# Shaping a minibinder for an RNA polymerase sigma factor

The target, an RNA polymerase sigma factor from Bacillales or one domain of it: MKVVGNIDIEHLYTLYHKDIYQFSLYFTNSTQDAEDITHDTFMKALKSMNTLHDHSRAKYWLLSIARHTAIDHIRKKKFSRLLPEFFETLKSKEASLDEQVILKEKWEEIQQVLLKVKPHYRSLVILRGINEFNIKETASILGCTELKVRVDFHRAIKQLKKHLSKEEGAVLNYEQERRFNSGD

The starting binder, a minibinder of 64 residues: MFKKIQKEKFKIMKIKNIKERREAFYKLMEKILGKKLTPEDREKVDEMYKFNRLQYIIVEGKIE

Modelled complex:
Amino acid sequence: MKVVGNIDIEHLYTLYHKDIYQFSLYFTNSTQDAEDITHDTFMKALKSMNTLHDHSRAKYWLLSIARHTAIDHIRKKKFSRLLPEFFETLKSKEASLDEQVILKEKWEEIQQVLLKVKPHYRSLVILRGINEFNIKETASILGCTELKVRVDFHRAIKQLKKHLSKEEGAVLNYEQERRFNSGD
Amino acid sequence: MFKKIQKEKFKIMKIKNIKERREAFYKLMEKILGKKLTPEDREKVDEMYKFNRLQYIIVEGKIE
């Protein structure tokens, strides 16, 4: 069967704009910046369509563009803390109110800490930790070796953990789980 | 209930296969919520999954 390199940008947008937006939202913690980065990513992708040689890898190619675009934007933004309150739309007769409150506080804490780590490490946390890309996929997105991905992801997690422990917050599951387990 | 849910979430996060792990988490949420998740519900629960997976990685410091 023939493979034709005639993918248009609208098709790529339909397939991947949510992925690009969510990456950008985790990266910047700002809905406005995420919208801007998503738009800019697809504009840059349109100009660079000739560099997409393997259409099966379009997602990784777009995420690579999104990462560079987001890095360019991040120097202008320090803070936006808003996340949708999506837990309030989930119904449960026995859903723990404490669980909903704790998850929201933990998520906000992680987002603030993500803003404090370097863009390279932030990318690794989002790609490997949140989106669960494997080492090979992540290396493709970042344009680096698999070894570098492996080493730097561990470093990124250590930095994230260091910042979280300074806050004495809810996210460190080790402290939260020990308190709840021993409290009974 | 809270401690039992946390223990089940950690057990789920140990599952190596990503698809199996995600489905186990969705089933846990259906049990907690007392209903089947619609596709729209799964999108919202997916944020919960992502957070819990990241939290597990931070605490255990091990992936792959």

The site is mostly helical. The target offers nonpolar side chains, including Leu103, Trp107, Ile110, Val125, Ile130, Phe153 and Ile157, alongside charged ones such as Glu99, Arg128 and Glu132. The binder meets it mainly with the third of its three helices.

Each step mutates the running best, which at first is the starting binder. Every structure here, and every gain, loss or neutral effect, is a computational estimate rather than a measurement.

## Helix 2 and the nonpolar face of helix 3

Binder Met29, in helix 2, has no stable contact with the target. Does Met29 to Gln confer improved recognition of the target?

Yes, predicted recognition improves, and this variant becomes the running best. Gln29 has no stable target contact either, though binder Leu54 now reaches target Trp107. The effect may be indirect, as the contacts at position 29 do not explain it.

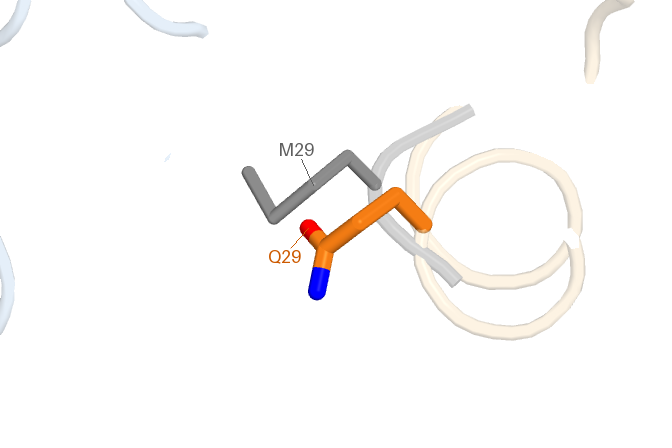
Met29 to Gln, with no target residue near enough to draw; close-ups show the old side chain in gray, the new one in orange and target residues in blue. Throughout, dashed lines are the polar contacts of just the one model drawn; the text counts only contacts that most of the models share.

In helix 3, binder Phe51 and Leu54 lie against the patch around target Trp107 and Ile110, and binder Ile58 meets target Leu160, Lys161 and Leu164. Binder Glu43 has no regular partner. What happens to binding when the binder carries Glu43 to Lys, Phe51 to His, Leu54 to Ala and Ile58 to Val?

Predicted binding deteriorates sharply, and the variant cannot be placed reliably on the target. Three nonpolar side chains become smaller or more polar together, which probably leaves the patch poorly covered.

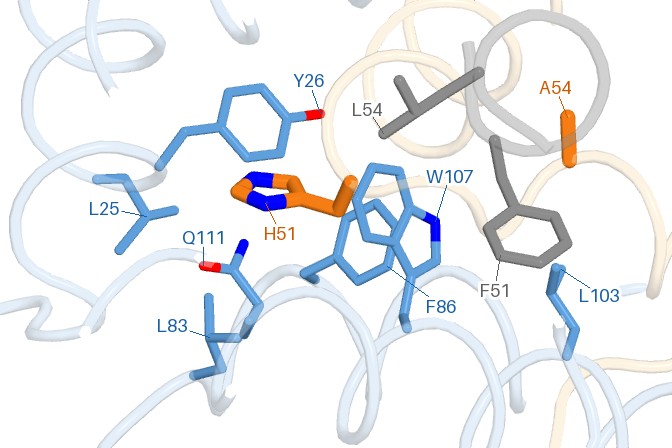
Phe51 to His and Leu54 to Ala, laid onto the earlier pose near target Tyr26, Phe86, Leu103 and Trp107.

## Around target Phe153

Binder Ile63, in the loop after helix 3, rests on target Phe153. Is the Ile63 to Leu variant a poorer binder than the running best?

No, it is predicted to be equivalent, and Ile63 stays. Leu63 touches target Phe153 and His154, so the two similarly sized side chains seem interchangeable here. A salt bridge from binder Lys9 to target Glu99, seen in the starting design, also reappears.

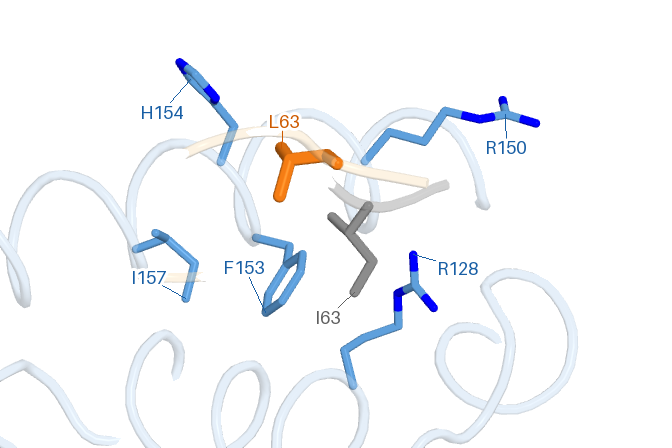
Ile63 to Leu beside target Arg128, Phe153, His154 and Ile157.

Binder Ile57, in helix 3, touches target Phe153 and Ile157. Does Ile57 to Val improve recognition?

No; modelled recognition is essentially unaffected, and the mutation is not kept. Val57 retains both partners, suggesting that the extra methyl group of isoleucine contributes little.

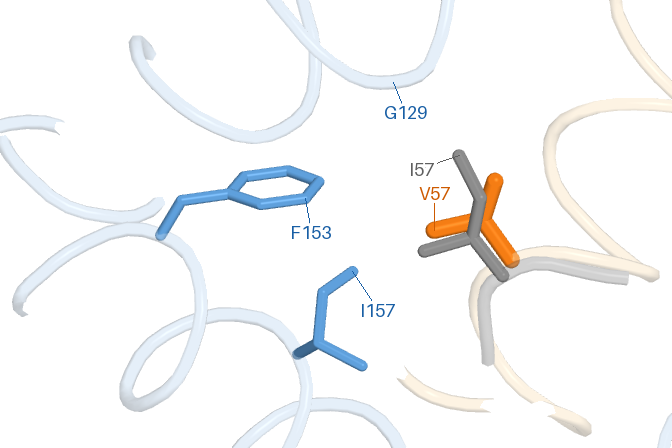
Ile57 to Val with target Gly129, Phe153 and Ile157.

## Contacts across the three helices

Binder Lys3 in helix 1 touches target Asn181, while binder Ile18 and Leu33 in helix 2 touch target Glu132 and Glu94, respectively. Binder Phe51 sits among target Leu103, Lys106, Trp107 and Ile110. What happens to binding with Lys3 to Tyr, Ile18 to Val, Leu33 to Ser and Phe51 to Glu?

Binding is expected to deteriorate greatly, and no dependable bound arrangement emerges. Glu51 is a plausible cause, since burying a carboxylate among nonpolar groups is costly, but the other mutations may contribute.

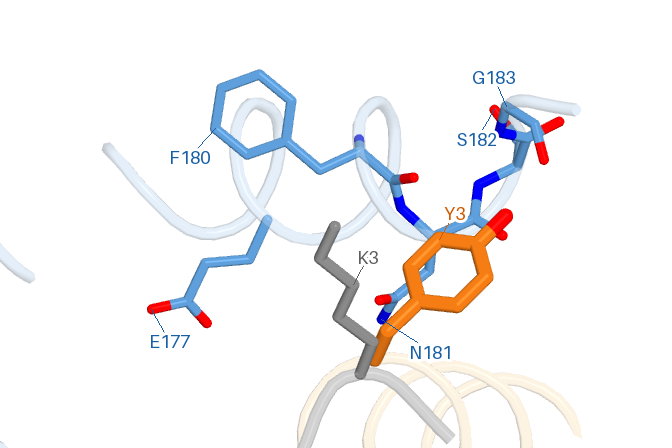
Lys3 to Tyr, laid onto the earlier pose near target Glu177, Phe180 and Asn181.

Binder Ile18 leans against target Glu132. Is the Ile18 to Leu variant a poorer binder than the running best?

No, the two are computed to be about equal, so Ile18 remains. Leu18 makes the same contact, which apparently does not depend on where the side chain branches.

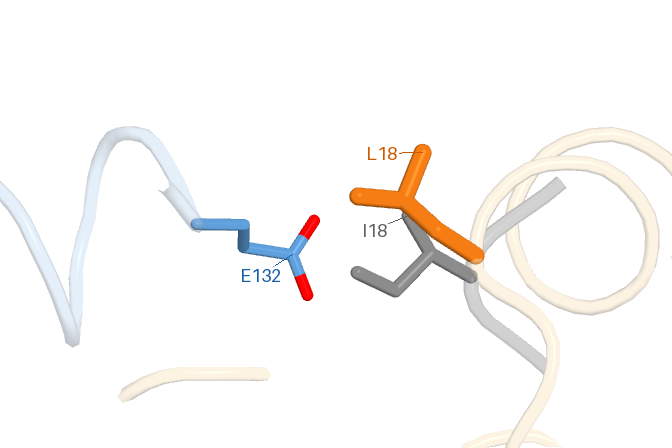
Ile18 to Leu next to target Glu132.

Binder Phe2 touches target Glu177, and binder Leu33 touches target Glu94. Binder Tyr49 hydrogen-bonds to target Glu132, and the binder's terminal Glu64 makes a backbone hydrogen bond to target Arg128. Do Phe2 to Leu, Leu33 to Asn, Tyr49 to Ser and Glu64 to Ile together confer improved recognition?

No, predicted recognition becomes far worse. The binder shifts, its Leu2 meets target Glu99, and the other three mutated positions lose their hold on the target. Serine is probably too short to replace the tyrosine's hydrogen bond, though this step cannot separate that loss from the others.

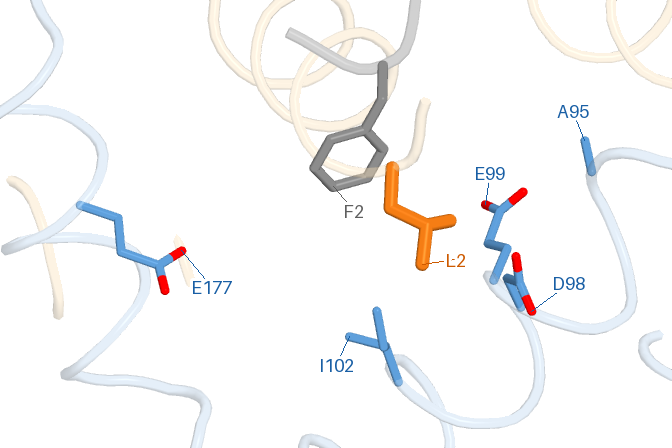
Phe2 to Leu with target Glu99, Ile102 and Glu177.

## Along helix 3

Binder Gln55 hydrogen-bonds to the backbone of target Val171 and lies against target Tyr174. What happens to binding when the binder carries Gln55 to Phe?

Binding is predicted to deteriorate. Phe55 touches both residues but cannot form the hydrogen bond, and neighboring binder Leu54 loses contact with target Ile110 and Gly129. The ring may both remove a polar anchor and disturb how the helix sits.

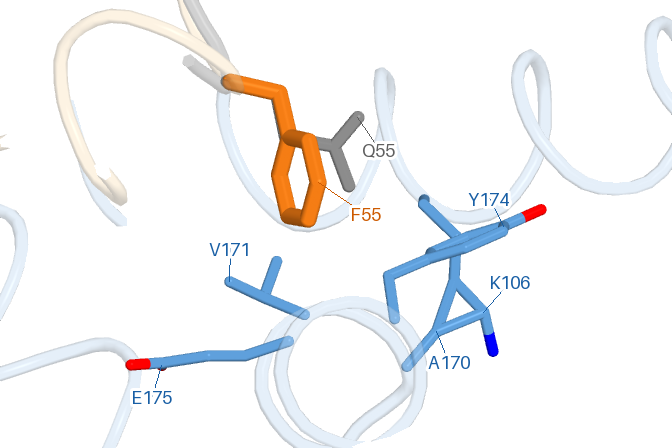
Gln55 to Phe near target Lys106, Val171 and Tyr174.

Binder Lys50 rests against target Ile130. Is the Lys50 to Met variant a poorer binder than the running best?

Yes, it is modelled as a poorer binder. Met50 keeps that contact and adds target Gln22 and Tyr26. However, binder Glu47 loses its hydrogen bond to target Tyr26, and binder Leu54 parts from target Gly129. The added contacts seem not to repay the ones disrupted.

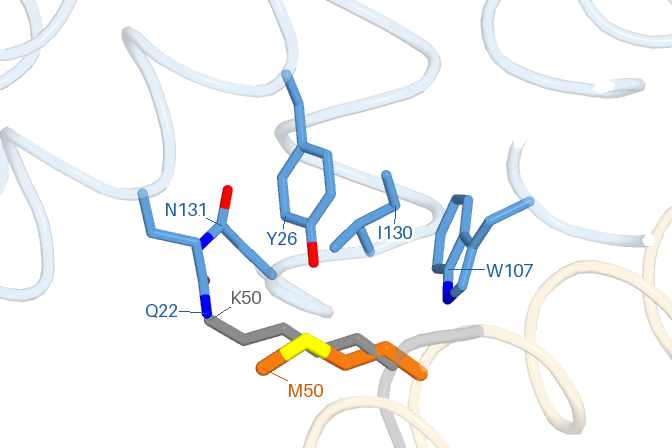
Lys50 to Met among target Gln22, Tyr26, Trp107 and Ile130.

Binder Arg21, in helix 2, forms a salt bridge with target Glu132. In helix 3, binder Lys44 and Lys50 touch target Lys93 and Ile130, respectively, and binder Tyr56 grazes target Tyr174. Do Arg21 to Phe, Lys44 to Met, Lys50 to Glu and Tyr56 to Asp improve recognition?

No, computed recognition worsens greatly, leaving the binder's position uncertain. Removing three positive charges and adding two negative ones probably suits the surroundings of target Glu132 badly, although no single mutation can be blamed.

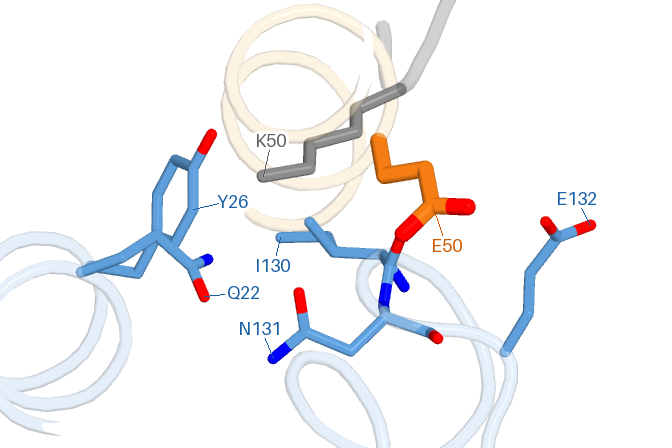
Lys50 to Glu, laid onto the earlier pose near target Gln22, Tyr26, Ile130 and Glu132.

Binder Leu54 nestles among target Trp107, Ile110, Val125, Gly129 and Ile130. What happens to binding with Leu54 to Ala alone?

Predicted binding falls steeply, and the binder has no convincing placement. Alanine's lone methyl group probably leaves this nonpolar pocket unfilled. The mutation could by itself account for the earlier loss in the combination containing it, though that does not show its companions were harmless.

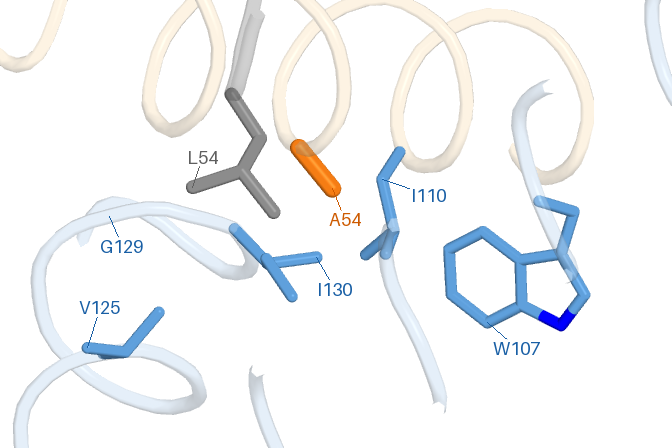
Leu54 to Ala among target Trp107, Ile110, Val125, Gly129 and Ile130.

Binder Lys44 lies against target Lys93. Is the Lys44 to Gln variant a poorer binder than the running best?

No, it is expected to bind about equally well. Gln44 only brushes target Thr89 and Gln100, suggesting that the lysine's contact matters little. The running best still carries just Met29 to Gln.

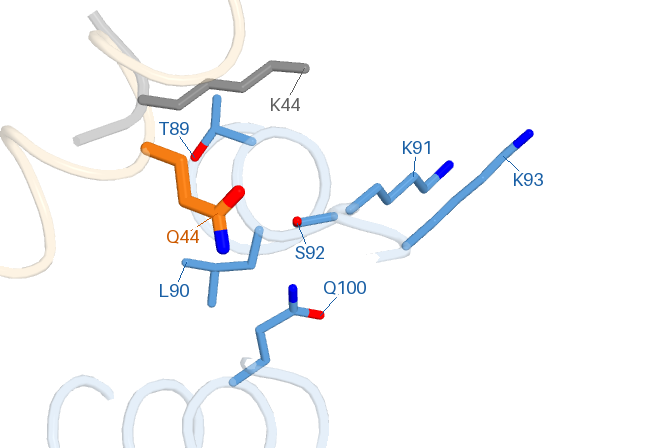
Lys44 to Gln near target Thr89, Lys93 and Gln100.

## The terminal loop and helix 1

Binder Ile63 still has target Phe153 as its partner. Does Ile63 to Tyr confer improved recognition?

Yes, predicted recognition improves, and Tyr63 joins Gln29 in the running best. The tyrosine keeps the contact with target Phe153 and hydrogen-bonds to target His154. Leucine also reaches that histidine, without benefit, so the gain plausibly comes from the hydrogen bond or the aromatic ring. Elsewhere, binder Gln6 meets target Tyr174, and the bridge from binder Lys9 to target Glu99 returns.

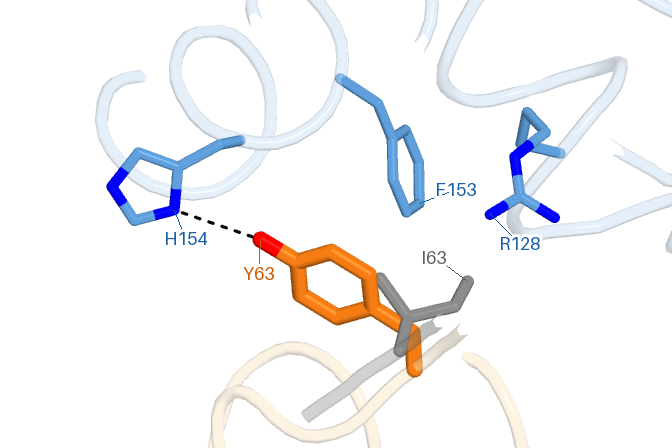
Ile63 to Tyr with target Arg128, Phe153 and His154.

Binder Lys9 makes its salt bridge to target Glu99 from helix 1. What happens to binding when the binder carries Lys9 to Glu?

Modelled binding stays about level, and Lys9 is retained. Glu9 has no lasting target contact. The bridge comes and goes among variants regardless of outcome, so it probably contributes little, as is common for ion pairs exposed to water.

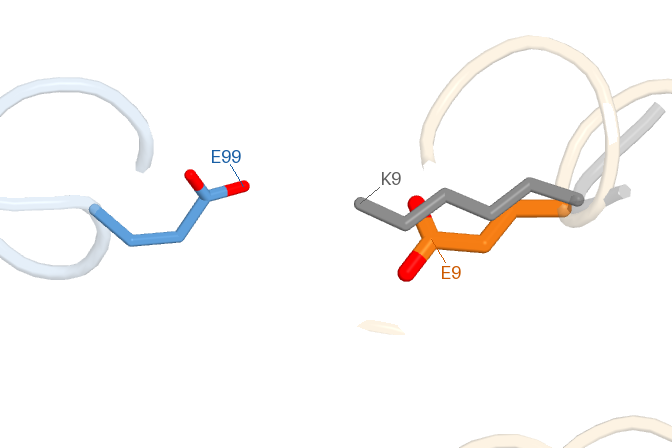
Lys9 to Glu with target Glu99.

## The central patch and its margins

Binder Phe10 touches target Tyr174 and Arg178, and binder Ile18 touches target Glu132. Binder Phe51 occupies the patch around target Trp107, while binder Ile57 meets target Ile157. Is the variant with Phe10 to Trp, Ile18 to Lys, Phe51 to Tyr and Ile57 to Gln a poorer binder than the running best?

No, it is predicted to be a better binder, and all four mutations are carried forward. Binder Lys18 and Gln57 hydrogen-bond to the backbones of target Glu132 and Gly129, respectively. Binder Tyr51 keeps the phenylalanine's partners, while binder Trp10 has no stable target contact. Binder Glu47 also gains a backbone hydrogen bond to target Trp107. New polar bonds around a preserved aromatic contact may explain the gain, but none of these mutations is tested alone.

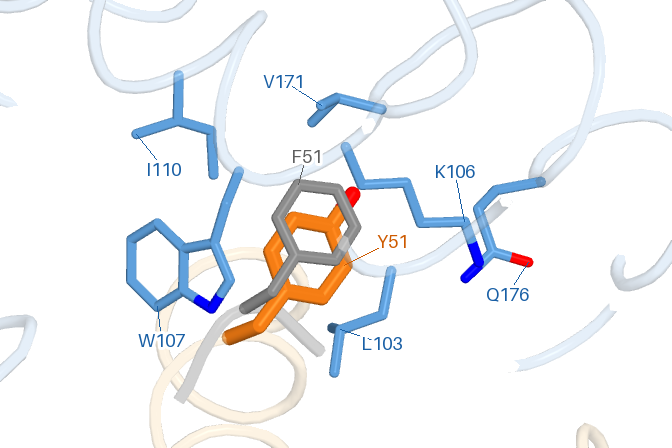
Phe51 to Tyr among target Leu103, Lys106, Trp107, Ile110 and Val171.

Binder Leu33 now only grazes target Glu94. Does Leu33 to Ala improve recognition?

No; computed recognition is about the same, and Leu33 stays. Ala33 makes no regular target contact, and binder Lys9 loses its bridge to target Glu99. Both interactions appear dispensable in this design.

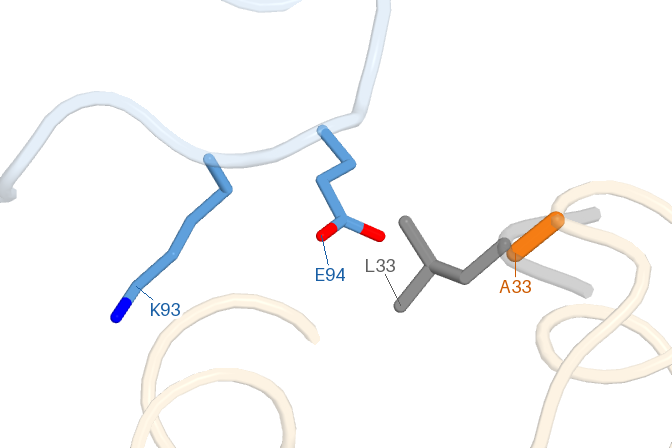
Leu33 to Ala near target Lys93 and Glu94.

## The interface as a whole

The overall best design combines Met29 to Gln and Ile63 to Tyr with Phe10 to Trp, Ile18 to Lys, Phe51 to Tyr and Ile57 to Gln. It is predicted to bind far better than the starting binder, with a confidently modelled interface.

Its sequence: MFKKIQKEKWKIMKIKNKKERREAFYKLQEKILGKKLTPEDREKVDEMYKYNRLQYQIVEGKYE

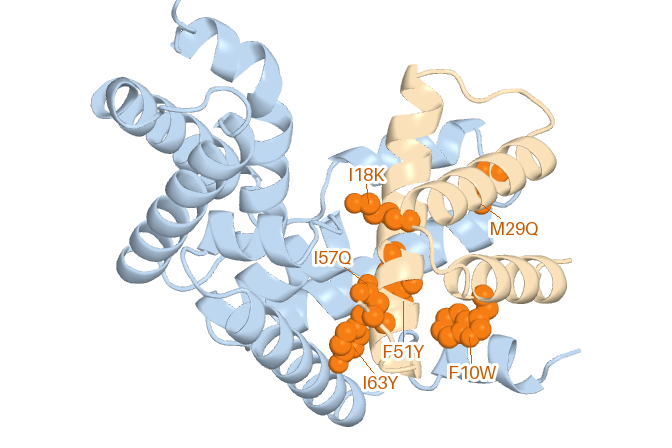
The whole final complex, with the target in pale blue, the binder in pale orange and side chains that differ from the start as orange spheres.

The predictions favor a binder whose third helix covers the target's nonpolar patch. The clearest requirement is a bulky nonpolar residue such as leucine at binder position 54. Beside it, the best designs keep Phe or Tyr at 51 and Ile at 58, although those positions are changed only in combinations.

Around this core, the predictions favor well-placed hydrogen bonds: binder Gln55 to the backbone of target Val171, and binder Tyr63 to target His154. They also prefer lysine to methionine at binder position 50. With less certainty, they support binder Gln57 beside target Gly129, and a cluster of binder Lys18, Arg21, Tyr49 and Arg53 around target Glu132. Binder positions 9, 33 and 44 tolerate the single mutations tried, and Gln at 29 helps without a direct contact.

The changes to avoid, on these predictions, are shrinking binder Leu54 to alanine and trading hydrogen bonds for nonpolar contact around positions 50 and 55. Combinations that put a charge at 51 or strip partners from target Glu132 are disfavored as well.